# Substitutions in a minibinder against a bacterial DUF402 domain-containing protein

The target is a bacterial DUF402 domain-containing protein.

Target sequence: MRVTPAPGDVVRVVMTKWGRRPHWEFDGVLLGSDHHGDWIGLSTGSTMSRPGADYVAPVDQVILVPAPGANAERGWVATFHAAHGPVHTYVDMTTPPYWDRFEVHAVDLDLDVIRGTAGRVWVDDEDEFAQHRVELGYPDEIVELAVATAERVHRAVLDEAAPFDGSAGTWLNLLAHR

Starting binder sequence: MNFPKVKALYVLKLFLRTGRVSDWQEAVRVLESYYENEGGKYSGEEREELRRLVKKFKETGTFEAAYELIDFLER

Modelled complex:
């Protein structure tokens, strides 16, 4: 049996909060990889769960798990939505994601960069980040990572710099035609 | 990801696209639940504004009220 996933395999996304606290978990399908990273598909109707809450994907979505490399700021996970979704792009600031067999793991650090369906870009949940950095005891280097990554991602999303340049369209099309 | 906010945005945008009474009623239900479960994350002034906007949307059912809620959520 394979010990790492291949395109077409079911994989699990495991998001936690600092201190190994449970957060959102859900299954997706590994669509493939490119120089931006690994792309995971979530079809309409997919269920995401955390303790006390469920969410059902209202449109197709693809998740980019950023690749390690020369552009080494990997402290994020991006989700791109198909048409008529709630937002266009939703980027979670995280610890650098890593694979353990068929699971990808990241610690959600509260800050998000979002592009709405009308094109507006904003940074979300700054108050929650301020609260959690004290209550959950974020080390200084984690705070610095989250803030620096949010600033860089915010600029990249605003400027539509790769991978926020429409590259996800190919993967959304692949998901829709599976 | 803030899935409660994402769901709230989705139902409002669906109502704006369809204009259906059933979509309005579902959006009201979701937005009332959002206020109840997530309102505590806002400042006192912001929480009061959210309450007012949800009430207005429930009482009027207008596209204008839905857009005001979307603007609040997307700040």
């Amino acid at each position: 049996m394979r010990v790492t996933p291949a395109p077409g395999d079911v994989v699990r996304v495991v998001m936690t909060k600092w201190g190994r606290r449970p957060h959102w978990e859900f299954d997706g399908v590994l669509l493939g990889s490119d120089h931006h990273g690994d792309w995971i598909g979530l079809s309409t109707g997919s269920t995401m769960s955390r303790p006390g809450a469920d969410y059902v994907a209202p449109v197709d979505q693809v998740i980019l798990v950023p690749a390690p490399g020369a552009n080494a700021e990997r402290g994020w996970v991006a989700t791109f939505h198909a048409a008529h979704g709630p937002v266009h792009t939703y980027v979670d600031m995280t610890t650098p994601p890593y694979w353990d067999r068929f699971e990808v793991h990241a610690v959600d650090l509260d800050l998000d960069v979002i592009r709405g369906t009308a094109g507006r870009v904003w940074v979300d949940d700054e108050d929650e980040f301020a609260q959690h950095r004290v209550e959950l005891g974020y080390p200084d280097e984690i705070v610095e990572l989250a803030v620096a990554t949010a600033e860089r991602v915010h600029r990249a999303v605003l400027d539509e710099a790769a991978p926020f340049d429409g590259s996800a369209g190919t993967w959304l099309n692949l998901l829709a035609h599976r | 990801m803030n899935f409660p906010k994402v769901k709230a945005l989705y139902v409002l945008k669906l109502f704006l696209r369809t204009g259906r009474v059933s979509d309005w009623q579902e959006a009201v239900r979701v937005l009332e639940s959002y206020y109840e479960n997530e309102g505590g994350k806002y400042s006192g002034e912001e929480r009061e504004e959210l309450r007012r906007l949800v009430k207005k949307f429930k009482e009027t059912g207008t596209f204008e009220a839905a857009y005001e809620l979307i603007d609040f959520l997307e700040r």

Every structure and every effect on binding described here is computed, not measured.

## Round 1: N2Q+R17A+E74L

In the starting binder, N2 makes a backbone hydrogen bond with target Y90, and R17 rests against target H84. E74 has a backbone hydrogen bond with target R120 and lies against W122. Would the binder bind better or worse after N2Q+R17A+E74L?

Much worse, the prediction says. The variant cannot be placed reliably on the target, and with three contacting residues changed together, none can be singled out.

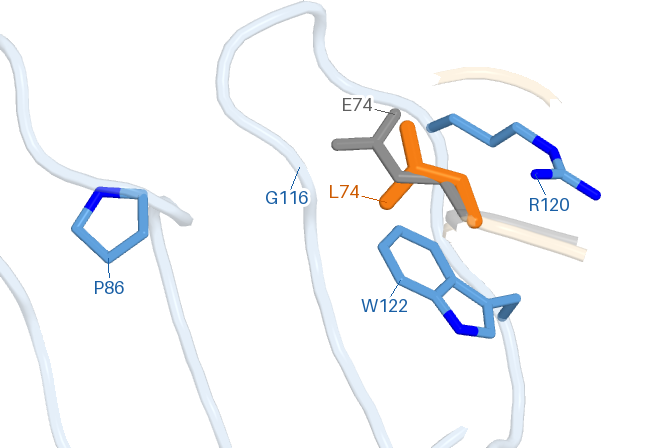
E74L, overlaid on the parent's pose near target R120 and W122, with the old side chain gray, the new one orange and target residues blue. Throughout, dashed lines are the polar contacts of just the one model drawn; the text goes by what most predictions agree on, which may be fewer bonds.

## Round 2: F3V+R17E+E74I

Binder F3, in helix 1, nestles against target W24, M48 and Y55, while R17 meets H84 and E74 meets R120 and W122. Does F3V+R17E+E74I retain, exceed or fall short of the parent's binding?

It is predicted to fall far short, with no dependable placement. Valine may be too small for this hydrophobic patch, but either charge change could also be responsible.

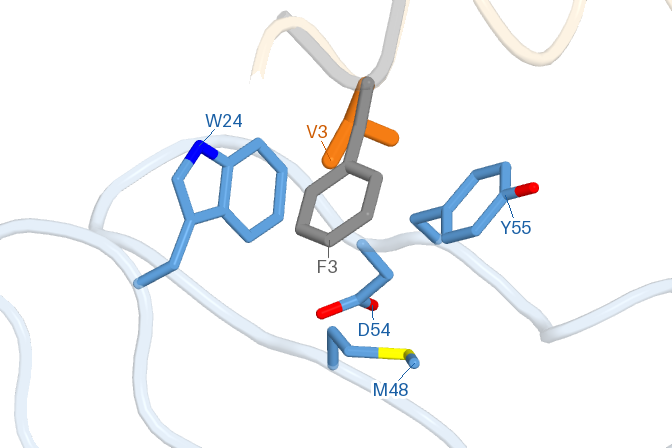
F3V, overlaid on the parent's pose beside target W24, M48 and Y55.

## Round 3: E38D+E46W

Binder E38, in helix 2, grazes target R50. E46, in helix 3, sits near the likewise negative target D127. Compared with the parent, does E38D+E46W have improved binding?

Yes, predicted binding improves, and this variant becomes the parent. D38 still only grazes R50, and W46 has no lasting target contact. Relief of the repulsion with D127 is a plausible reason, though neither substitution is tested alone.

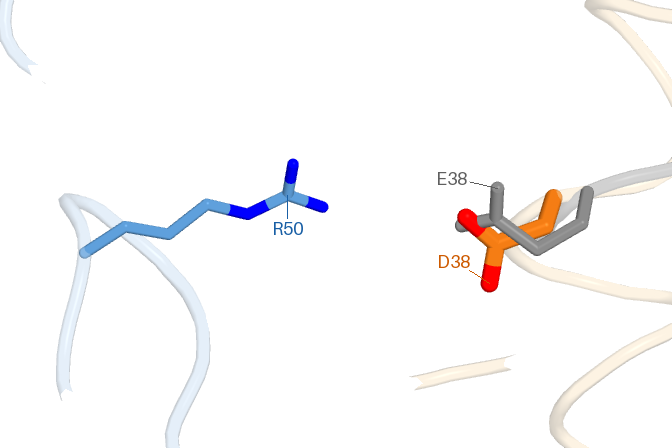
E38D beside target R50.

## Round 4: M1L+L73A+R75Y

Binder M1 forms backbone hydrogen bonds with target W24, D92 and D108 and leans on T79 and Y90. At the other end, L73 brushes target W122, and R75 brushes R120, W122 and D124. Would M1L+L73A+R75Y disrupt binding?

Yes, severely in the prediction, which finds no trustworthy pose. M1 has the most contacts to lose, so branched leucine may fit poorly there, but the other substitutions could contribute.

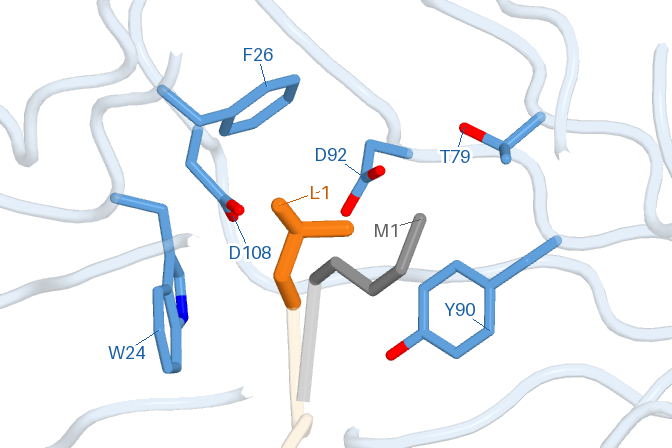
M1L among target W24, Y90, D92 and D108.

## Round 5: R17N+K41Y

Binder R17 lies against target H84. K41, in helix 2, has only slight contact with target E128 in this parent. If R17N+K41Y were made, would binding suffer?

Yes, it is expected to suffer badly. N17 loses steady contact with the target, while Y41 settles against E128 and Q131. That new packing may not make up for losing the H84 contact and a positive charge near an acidic surface.

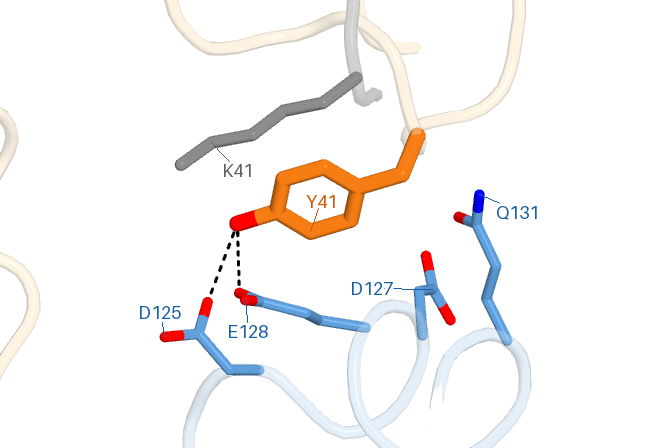
K41Y near target D127, E128 and Q131.

## Round 6: R75T

The binder's last residue, R75, lightly touches target R120, W122 and D124. What does R75T do to target engagement?

Predicted engagement is about the same, and the parent stays. T75 skims R120, W122 and V123, which suggests that this peripheral position does not need arginine. Binder M1 also loses its backbone hydrogen bonds with target W24 and D108, at no evident cost.

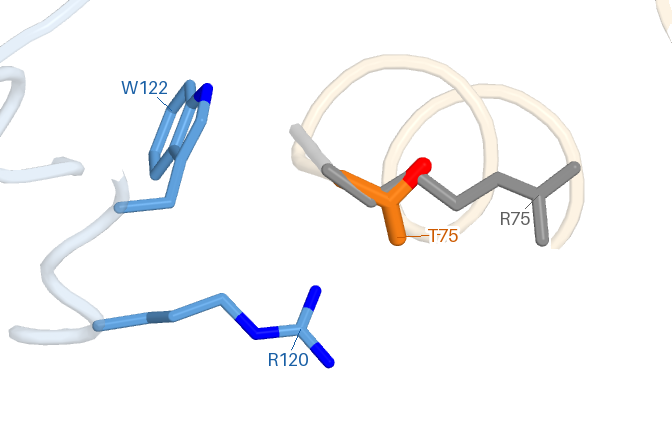
R75T beside target R120 and W122.

## Round 7: N2L+R17T

Binder N2, in the opening loop, has its backbone hydrogen bond with target Y90, and R17 contacts H84. Would the binder bind better or worse after N2L+R17T?

Far worse, by prediction, and its position on the target becomes uncertain. Leucine may suit the opening loop less well than a small polar residue, or threonine may be too short to reach H84.

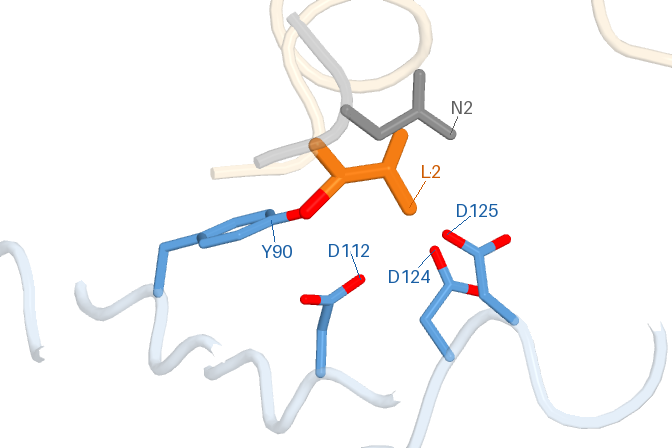
N2L near target Y90, D124 and D125.

## Round 8: E74I+R75G

Binder E74, in helix 4, has its backbone hydrogen bond with target R120 and lies along W122, and R75 makes only glancing contacts. Does E74I+R75G retain, exceed or fall short of the parent's binding?

Its computed binding falls far short. I74 presses against R120 and W122 without the hydrogen bond, G75 just reaches R120, and binder M1 gains contact with target F26. Since position 75 tolerates threonine, suspicion falls on the loss of glutamate, though glycine might also loosen the helix end.

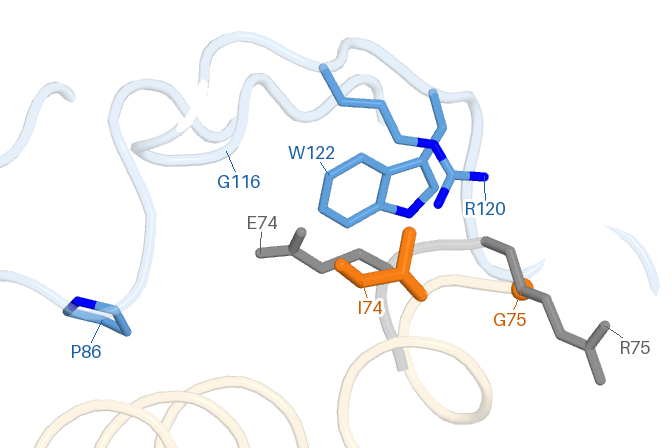
E74I+R75G near target R120 and W122.

## Round 9: E74G

Here binder E74, the partner of target R120 and W122, changes alone. Compared with the parent, does E74G have improved binding?

No, predicted binding declines sharply. G74 loses the hydrogen bond and hardly reaches W122. Binder F3 gains contact with target F26, and D38 forms a salt bridge with R50, but neither compensates. Glycine removes bulk, charge and helix stability together, so any of these could matter.

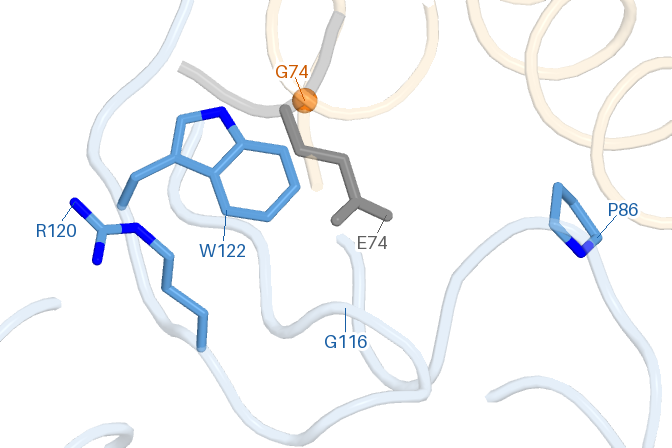
E74G near target R120 and W122.

## Round 10: E74M

Methionine offers a long, uncharged side chain where binder E74 meets target R120 and W122. Would E74M disrupt binding?

Yes, modelled binding is heavily disrupted. Yet M74 keeps the backbone hydrogen bond and lies against both R120 and W122. Filling the space is apparently not enough, which points to glutamate's polarity or charge.

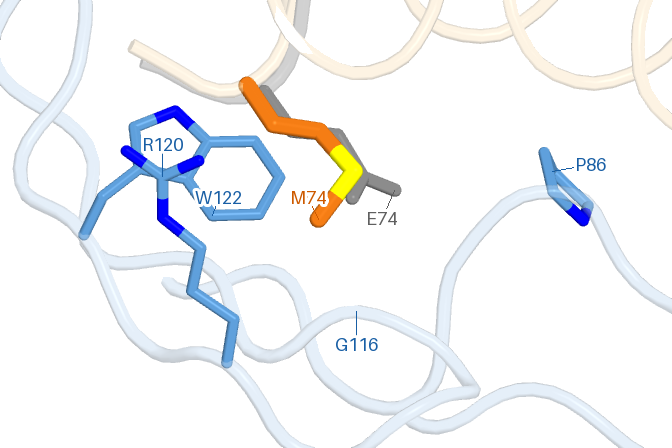
E74M beside target R120 and W122.

## Round 11: D38S+L73K

Binder D38 sits at the edge of target R50, and L73 at the edge of W122. If D38S+L73K were made, would binding suffer?

Yes, the prediction is plainly worse. Neither S38 nor K73 keeps a consistent target contact. Losing an acid near R50 or a hydrophobic residue near W122 could each account for this.

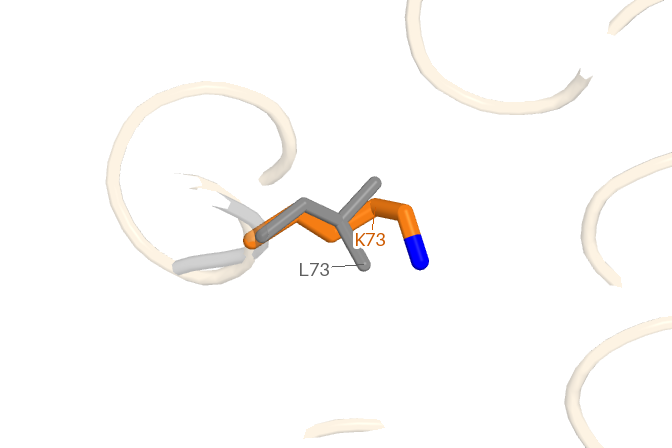
L73K, with no target residue close enough to be drawn.

## Round 12: E74Q

Glutamine nearly matches the shape of binder E74, which contacts target R120 and W122, but is neutral. What does E74Q do to target engagement?

Engagement is predicted to be much weaker. Q74 keeps both the backbone hydrogen bond and the W122 contact, so the contacts do not explain the drop. Attraction between the negative charge and nearby R120 would fit every replacement tried here, although no salt bridge is seen.

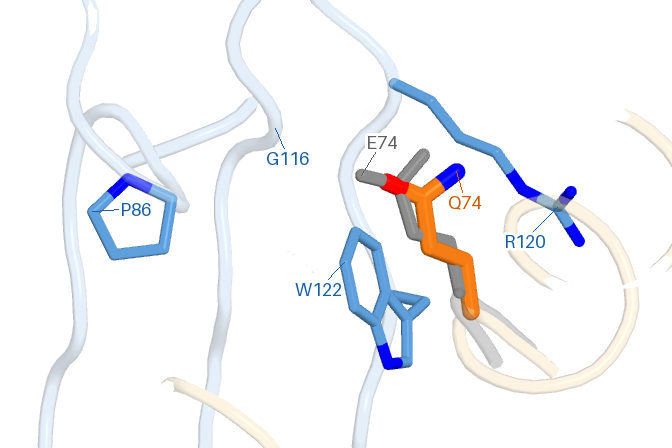
E74Q beside target R120 and W122.

## Round 13: M1P

Binder M1 has backbone hydrogen bonds with target W24, D92 and D108, and rests on T79 and Y90. Would the binder bind better or worse after M1P?

Better, according to the prediction, and M1P joins the parent. P1 keeps the hydrogen bond with W24 and fits against W24, Y90 and D92, giving up the other hydrogen bonds. Its compact, rigid ring may seat the chain's tip more snugly among the aromatic residues.

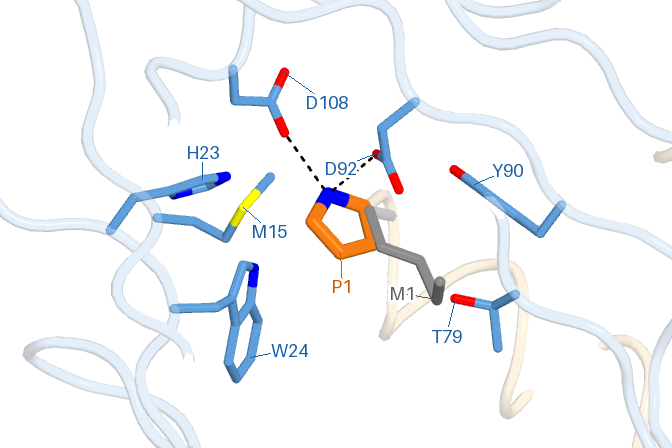
M1P among target M15, W24, Y90 and D92.

## Round 14: F3Y+V6L+L73F

In the binder's helix 1, F3 contacts target W24, M48 and Y55, and V6 contacts Y55, P86 and Y90. L73 grazes W122. Does F3Y+V6L+L73F retain, exceed or fall short of the parent's binding?

It exceeds it in the prediction and becomes the parent. Y3 and L6 keep the old contacts and add F26 and V87 respectively, while F73 still only grazes W122. Binder N2 loses a hydrogen bond with target D125, and K5 loses packing against D124. Fuller coverage of the hydrophobic surface probably outweighs these losses, though no substitution is isolated.

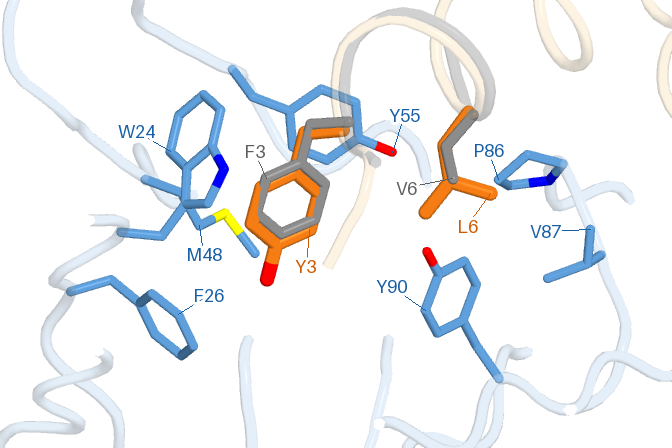
F3Y+V6L against target W24, F26, M48, Y55, P86, V87 and Y90.

## Round 15: R17L+D38W

Binder R17 rests against target H84, and D38 lightly touches R50. Compared with the parent, does R17L+D38W have improved binding?

No, predicted binding is on a par, so the parent stays. L17 preserves the H84 contact, and W38 leans on target A53. Position 17 may need nonpolar reach more than charge, although the two substitutions could be offsetting each other.

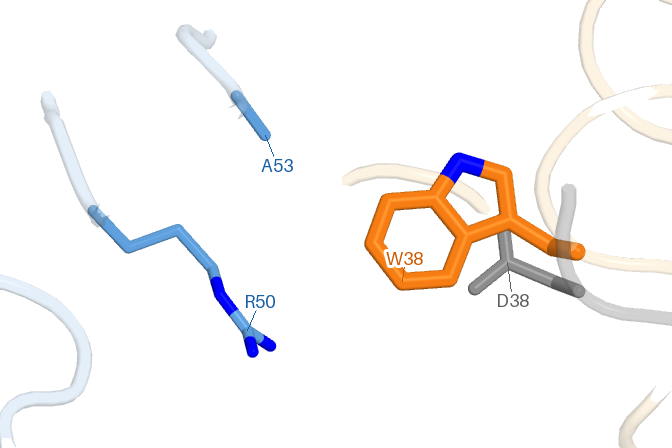
D38W near target R50 and A53.

## Round 16: Y3Q+L6F+K41P

Binder Y3 covers target W24, F26, M48 and Y55, and L6 covers Y55, P86, V87 and Y90. In this parent K41 forms a salt bridge with target E128. Would Y3Q+L6F+K41P disrupt binding?

Yes, the predicted loss is large, and no convincing pose emerges. Glutamine removes an aromatic ring, phenylalanine may crowd position 6, and proline removes a charge and may distort helix 2. Any of these could be enough.

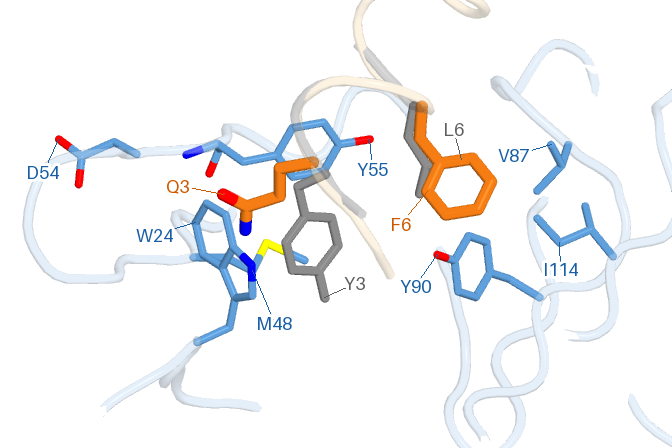
Y3Q+L6F, overlaid on the parent's pose near target W24, M48, Y55, V87 and Y90.

## Round 17: N2D+E74Y+R75F

Binder N2 has its backbone hydrogen bond with target Y90, E74 engages R120 and W122, and R75 skims R120, W122 and V123. If N2D+E74Y+R75F were made, would binding suffer?

Yes, it is predicted to suffer greatly. D2 keeps its hydrogen bond but brings a negative charge close to target D125. Y74 lies against R120 and W122 without the hydrogen bond, and F75 just brushes R120. Elsewhere, binder P1 loses target M15, Y10 loses G85, and K13 trades its hydrogen bond with P86 for packing. Losing E74 could suffice, judging by the single substitutions, and repulsion from D125 may add to it.

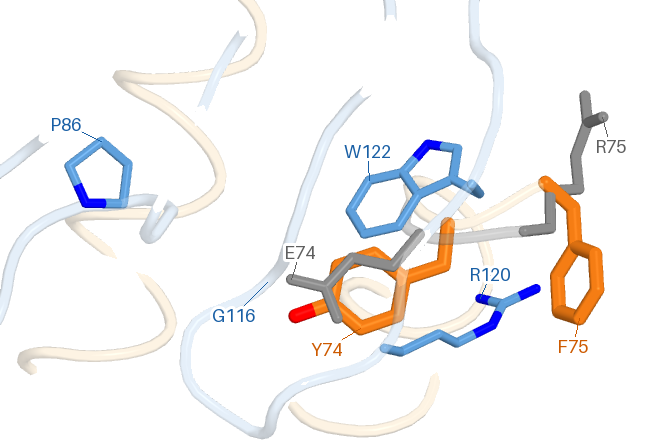
E74Y+R75F near target R120 and W122.

## What the target wants from a binder

The best design comes from round 14 and carries M1P+F3Y+V6L+E38D+E46W+L73F. It is predicted to bind far better than the starting binder, with a confidently modelled interface.

Final binder sequence: PNYPKLKALYVLKLFLRTGRVSDWQEAVRVLESYYENDGGKYSGEWREELRRLVKKFKETGTFEAAYELIDFFER

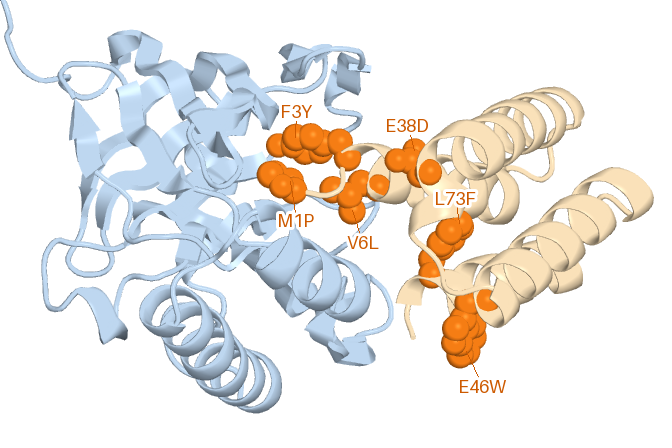
The final complex, with the target pale blue, the binder pale orange and side chains that differ from the start as orange spheres.

The predictions favor a binder whose opening loop and first helix cover the target's hydrophobic surface. They favor proline at position 1 against target M15, W24, Y90 and D92, and keeping N2, whose backbone bonds with Y90. An aromatic residue suits position 3, against W24, F26, M48 and Y55, and a medium aliphatic one suits position 6, against Y55, P86, V87 and Y90. The evidence for positions 2, 3 and 6 comes only from combined substitutions.

Further along, binder Y10 lies on target P58, G85 and P86, K13 hydrogen-bonds with P86 and T117, and K5 pairs with D124, though none of these is varied. Position 17 appears to need a side chain that can pack against H84, as arginine and leucine do.

The clearest predicted requirement is glutamate at binder position 74, beside target R120 and W122, where even glutamine costs a great deal. Positions 38 and 75 look more permissive. More tentatively, the predictions favor keeping K41 opposite target E128 and a hydrophobic residue at 73, and avoiding acidic side chains at positions 2 and 46, near target D125 and D127.